# Mutating a nanobody against a DUF4176 domain-containing protein

Our target is a DUF4176 domain-containing protein from Eubacteriales.

Target sequence: MVMNKKIEQLLPIGTVVRIKGAKKRIMIHGIMIKIGDTNYDYAGVLYPEGLLGTESQIAFQAEDIDKIDFIGFIDAERQAFIAEQVIKQESEESNE

Starting nanobody: EVQLVESGGGLVQAGGSLRLSCAASGSGFAFHEKRWYRQAPGKQRELVASISISGRTNYVDSVKGRFTISRDNAENTLYLQMNSLKPEDTAVYYCWDGRLNSNGNPYWGQGTQVTVSS

Modelled complex:
Amino acid sequence: MVMNKKIEQLLPIGTVVRIKGAKKRIMIHGIMIKIGDTNYDYAGVLYPEGLLGTESQIAFQAEDIDKIDFIGFIDAERQAFIAEQVIKQESEESNE
Amino acid sequence: EVQLVESGGGLVQAGGSLRLSCAASGSGFAFHEKRWYRQAPGKQRELVASISISGRTNYVDSVKGRFTISRDNAENTLYLQMNSLKPEDTAVYYCWDGRLNSNGNPYWGQGTQVTVSS
């Protein structure tokens, strides 16, 4: 129950958030992103510009979020994907 | 293309201080995590400090209270203030920028040497 709450609390893609101390907003287009050795909660692009090129993708953590301006689409397919990721994470953590 | 150029390294006595700078090119500096890494001779490269897009910082335990990461988004520059330096801090220090190249990888500087004499 408690061990998998962080993944289940991830915001859906399409969500638009404000970042602490920043003027521009970010639209989330990815979750559970690994870059090098680092796991990030989210990847996104500046709103409203979107994906403009190589450097436009922004990786960040839930703790960076100040406010949510719009929550993205949630349906059964999205929830099934999240459930699969919870199971995958538990499998990886038990692989000793 | 992003280029990162470190400066401010050198030889310093134990207990001394240095301030490293990393001048960055390209657009979008403010909206990406920045980090300092270091690599001592014969060791793996290790994370020293990070600063998130919201200004949230993290440090490896061995430098907490002695090192401070900061950045100036207007000048596209990342800093590492290193106080109370120890011989164990001797390493090549690398700037890291979370902007992604066309292959999906972050950018690295070429490094600056810090040598702390006892």

Every structure and binding effect here is a computational prediction, and none comes from an experiment.

## F31Y

The predicted affinity conferred by F31Y exceeds that of the starting design. We are in the nanobody's CDR1, numbering sequentially along each chain. Phenylalanine here rests against the target's K24, L46 and I58. Tyrosine keeps those contacts, reaches A22 and hydrogen bonds to the backbone of K24. It probably suits this spot because its ring can cover nonpolar side chains while its polar tip meets the neighboring loop. We carry F31Y forward.

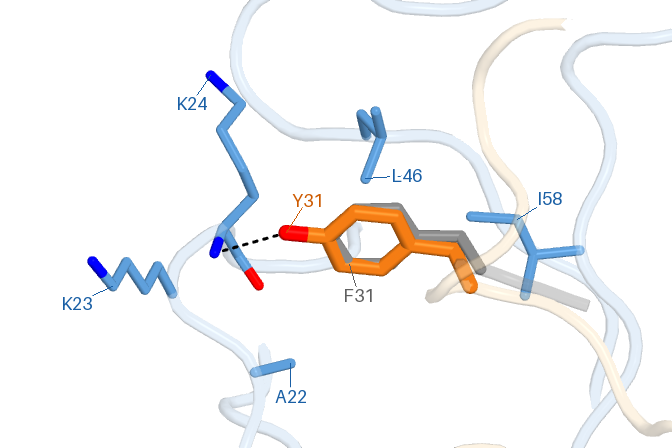
F31Y beside A22, K23, K24, L46 and I58, with the old side chain in gray, the new one in orange and target residues in blue. Here and below, any dashes link polar atoms that lie close in one sampled model; a bond that most other predictions lack is treated as absent in the text.

## Y31E/S54N

Y31E/S54N seems, in the prediction, to diminish affinity severely. The model cannot place this variant reliably, so we can only consider what it gives up: the CDR1 ring against the target's L46 and I58, and a CDR2 serine that touches K20 and hydrogen bonds to D64. A carboxylate is a poor chemical substitute for that ring, but either mutation could be responsible. We keep Y31 and S54.

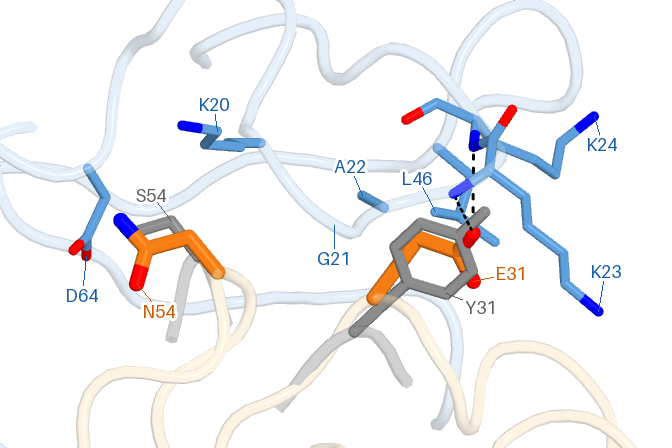
Y31E/S54N near the target's K20, A22, K24, L46 and D64.

## G98L

In the G98L variant, the binder's modelled hold on the target is stronger. This CDR3 glycine has no side chain and makes no lasting contact. Leucine reaches the target's I35 and Y40, both on strands, and covering that hydrophobic surface is the likely source of the gain. G98L joins F31Y in the best design so far.

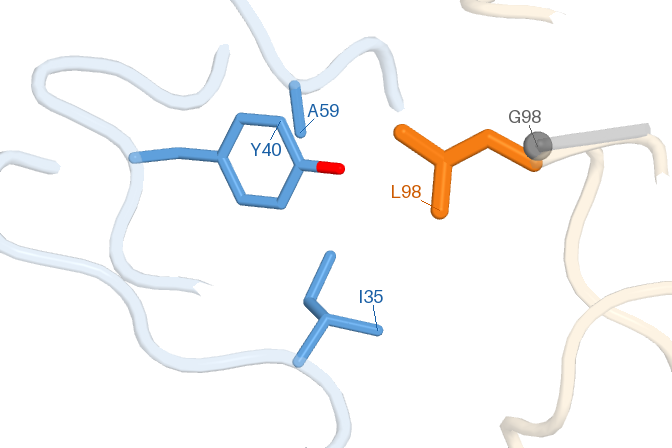
G98L with the target's I35, Y40 and A59.

## I53W

As long as I53W is included, the binder is expected to fall far short of the best design so far. In CDR2, isoleucine nestles against the target's I19, F60 and D64. Tryptophan keeps I19 but trades the others for I26 and I58, and the binder's R56 gains a salt bridge to the target's E63.

So new contacts need not add up to a better design. Both side chains are hydrophobic, which suggests that shape is the problem: the broad indole may not fit where isoleucine does. I53 stays.

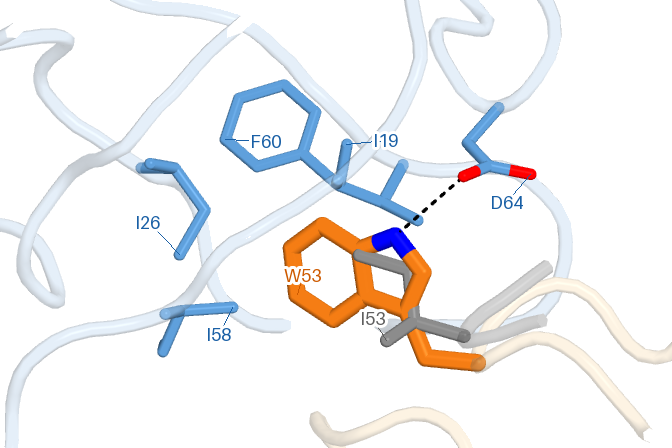
I53W among the target's I19, I26, I58, F60 and D64.

## P106F

For P106F, the predicted binding outlook is likely neutral. Proline in CDR3 lies against the target's I35, and so does phenylalanine, while the binder's L100 loses its own contact with that residue. The larger ring appears to find nothing more to hold, and we keep the proline.

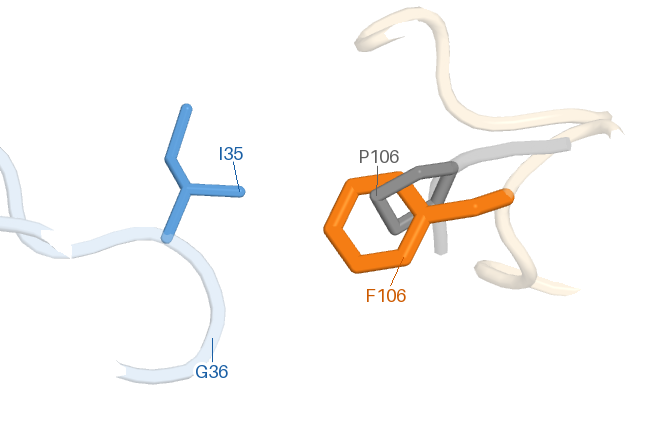
P106F next to the target's I35 and G36.

## Y31F/R35F

The computed affinity conferred by Y31F/R35F trails that of the best design so far by a wide margin. Back as phenylalanine, binder residue 31 keeps the target's L46 and I58 but lets go of A22 and K24. Also in CDR1, R35 hydrogen bonds to the target's T38 and Y40, whereas phenylalanine only grazes Y40. The binder's H32 also slips off I58, and its I53 off D64.

We have already seen tyrosine favored over phenylalanine at 31, so that reversal probably contributes, but we cannot say how the loss divides. Neither mutation is kept.

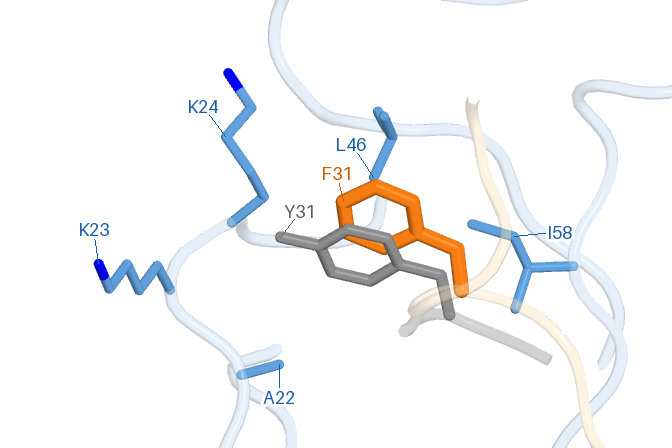
The Y31F mutation with the target's A22, K23, K24, L46 and I58.

## S52G

S52G seems to diminish predicted affinity. The CDR2 serine hydrogen bonds to the target's D64, an acidic residue on a helix. Glycine has no hydroxyl to offer and makes no stable contact, and next door the binder's I53 comes away from the target's F60. The serine may therefore both satisfy the carboxylate and help hold the loop in position. We retain it.

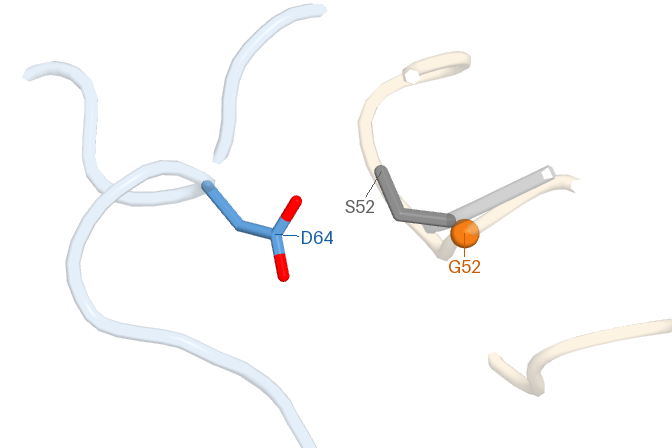
S52G opposite the target's D64.

## E33F/S52H

In the E33F/S52H variant, the binder's hold on the target is predicted to be much weaker. Before the change, E33 in CDR1 leans on the target's Y40 and hydrogen bonds to it, while S52 bonds to D64. Afterward, there is no trustworthy arrangement of the complex to inspect. Rings in these places could disrupt the polar pairings or crowd the interface, but we cannot single out either mutation. Both are dropped.

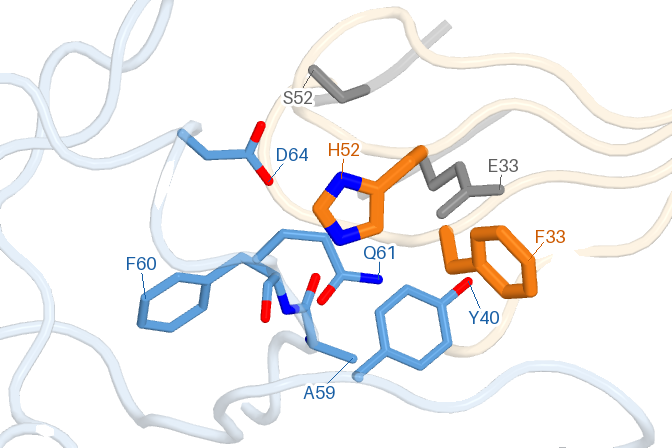
E33F/S52H with the target's Y40, A59, F60, Q61 and D64.

## P106Y

With P106Y included, the binder is expected to track the best design so far closely. Tyrosine preserves the contact with the target's I35 and adds a hydrogen bond to the backbone of G36. Elsewhere, the binder's L100 reaches Q57 and its N101 reaches T54, while its H32 loses I58.

The contacts do not explain why these additions bring no net gain. Proline, phenylalanine and tyrosine all touch I35 and fare alike, so this position looks tolerant. Proline remains.

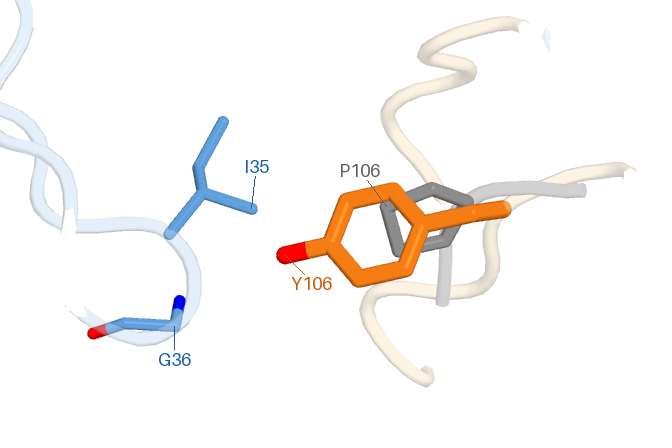
P106Y alongside the target's I35 and G36.

## Y107N

The modelled binding outlook for Y107N is likely neutral. This CDR3 tyrosine hydrogen bonds to E55 on a target helix, and the shorter asparagine makes no consistent contact. Apparently that bond is worth little, perhaps because water can satisfy the glutamate just as well. With nothing gained, we stay with Y107.

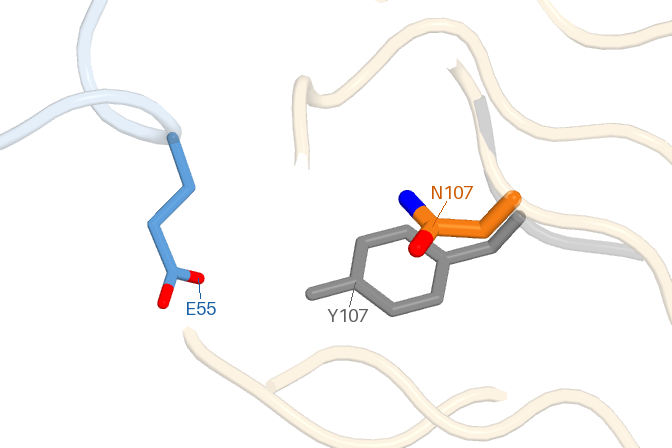
Y107N and the target's E55.

## Y31V/S54Y

The affinity predicted for Y31V/S54Y falls far below that of the best design so far. The model finds no dependable way to seat this variant. Valine is probably too short to span the target's surface from L46 and I58 to A22 and K24, as Y31 does. Tyrosine at binder position 54, meanwhile, puts a bulky ring where a small serine bonds to the target's D64. Either could matter, and we keep neither.

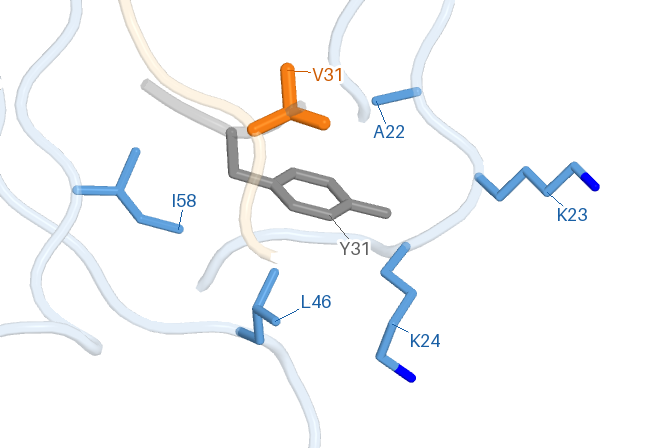
Y31V, with the variant laid onto the earlier design's pose, near the target's A22, K23, K24, L46 and I58.

## R35D

R35D seems to lower the computed affinity. Arginine's long side chain donates hydrogen bonds to the target's T38 and Y40. Aspartate is short and oppositely charged, and it makes no lasting contact. The binder's R56 gains a salt bridge to E63 and its L98 reaches A59, yet these do not make up the difference. Since phenylalanine also fails to make arginine's bonds, we can infer that this position favors a long hydrogen bond donor. R35 stays.

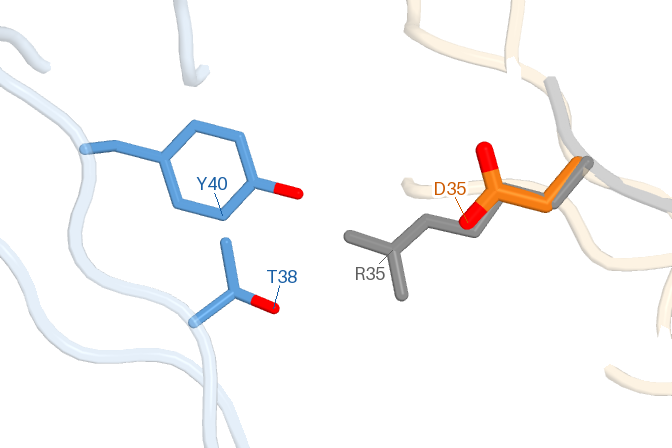
R35D facing the target's T38 and Y40.

## Y31W

In the Y31W variant, the binder's predicted hold on the target is essentially unchanged. Tryptophan loses tyrosine's hydrogen bond to the backbone of the target's K24. However, it still covers A22, K24, L46 and I58, and it extends to I19 and I26. The wider hydrophobic contact plausibly offsets the missing bond, so a hydroxyl is not the only way to serve this site. We continue with tyrosine.

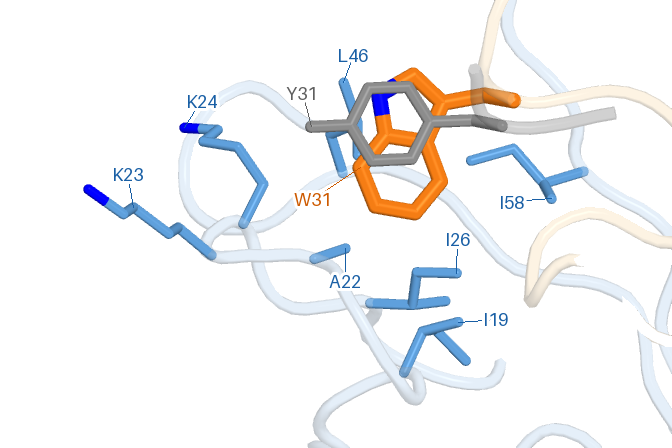
Y31W among the target's I19, A22, K23, K24, I26, L46 and I58.

## G28D/N101G

As long as G28D/N101G is included, the binder is predicted to outbind the best design so far. In CDR1, G28 has no regular contact, and aspartate merely brushes the target's L46. In CDR3, N101 skims T54, and glycine skims T54 and E55. Elsewhere, the binder's I53 gains I58 and its L98 gains A59.

Such faint contacts at the mutated sites do not explain the improvement. The loops may settle in a way that improves their neighbors' packing, but we cannot credit either mutation alone. We carry both forward.

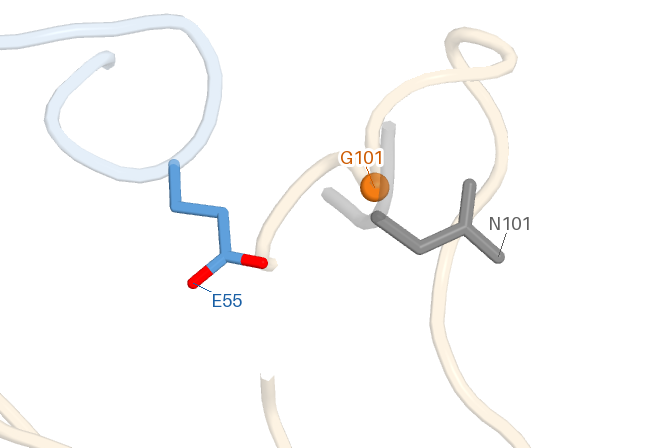
The N101G mutation near the target's E55.

## Y31L

For Y31L, the predicted binding outlook is likely negative. In the current design, Y31 hydrogen bonds to the backbone of the target's K23 and K24, besides lying against A22, K24, L46 and I58. Leucine holds on to only L46 and I58. Being hydrophobic is apparently not enough: tyrosine and tryptophan, the residues that fare best here, also extend along the target's loop to A22. Y31 stays.

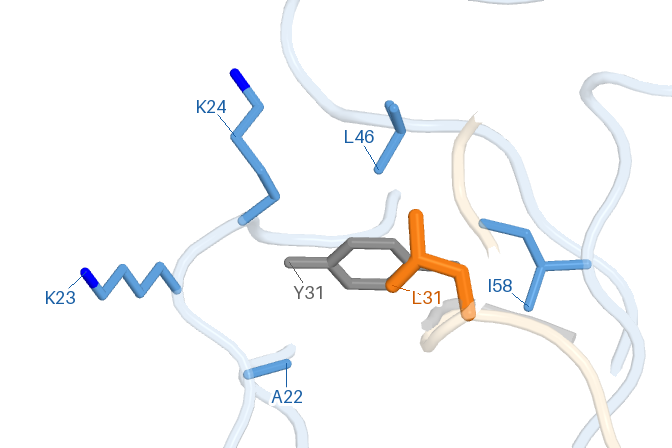
Y31L with the target's A22, K23, K24, L46 and I58.

## G101A

The modelled affinity conferred by G101A roughly equals that of the best design so far. Glycine in this CDR3 position makes glancing contact with the target's T54 and E55, and alanine with E55 alone. A methyl group is tolerated, which suggests that glycine's particular flexibility is not essential here. We leave G101 in place.

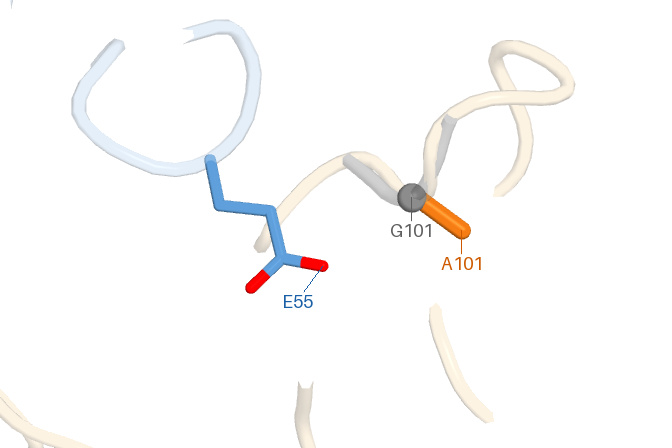
G101A beside the target's E55.

## L98F/L100Y

L98F/L100Y seems to weaken predicted binding. At binder position 98, phenylalanine keeps the target's I35 but gives up leucine's contacts with Y40 and A59. At 100, tyrosine spreads beyond I35 to the target's I33, A43 and Q57. Meanwhile, the binder's H32 and I53 both lose I58, and its P106 loses I35. The larger CDR3 rings may be making room for themselves at the expense of the surrounding fit, though we cannot separate their effects. We keep both leucines.

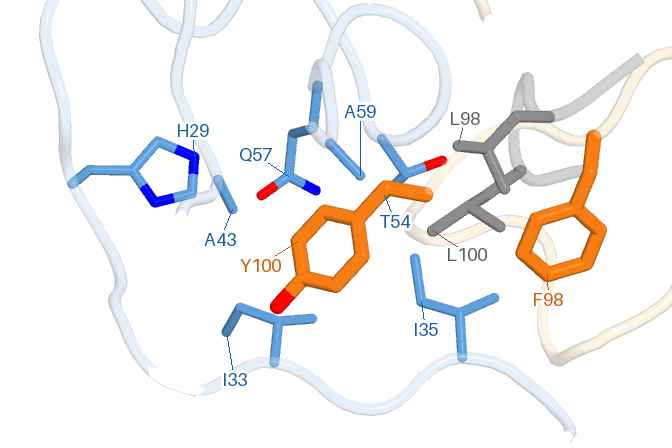
L98F/L100Y with the target's H29, I33, I35, A43, T54, Q57 and A59.

## The resulting design and what the target favors

The best design overall carries G28D/F31Y/G98L/N101G. It is predicted to bind far better than the starting nanobody, and its interface is modelled with confidence.

Final nanobody: EVQLVESGGGLVQAGGSLRLSCAASGSDFAYHEKRWYRQAPGKQRELVASISISGRTNYVDSVKGRFTISRDNAENTLYLQMNSLKPEDTAVYYCWDLRLGSNGNPYWGQGTQVTVSS

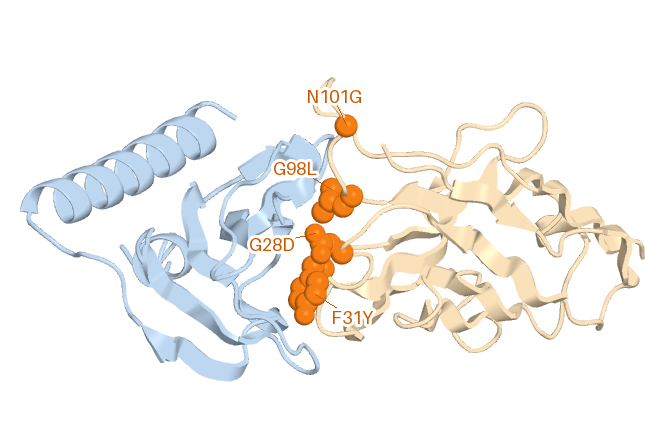
The whole final complex, with the target in pale blue, the binder in pale orange and the side chains that differ from the start as orange spheres.

So what does this target want? In CDR1, the predictions favor a large aromatic residue at 31, either tyrosine or tryptophan, bridging from the target's L46 and I58 to its A22–K24 loop. They also favor arginine at 35, hydrogen bonding to the target's T38 and Y40. The binder's E33 bonds to Y40 as well, though it is never changed on its own.

In CDR2, they favor isoleucine at 53, set against the target's I19, I58 and F60, with serine at 52 bonding to D64. The binder's S54 and R56 also engage D64, but their individual worth is untested. In CDR3, they favor leucine at 98, covering the target's I35, Y40 and A59. D28 and G101 are supported as a pair, and binder positions 101, 106 and 107 tolerate the alternatives we have seen.

The predictions argue against shrinking the binder's residue 31, removing the hydrogen bond donors at 35 or 52, putting tryptophan at 53, or making 98 and 100 aromatic together. Extra bulk is favored where it reaches uncovered hydrophobic surface and leaves the neighboring contacts intact.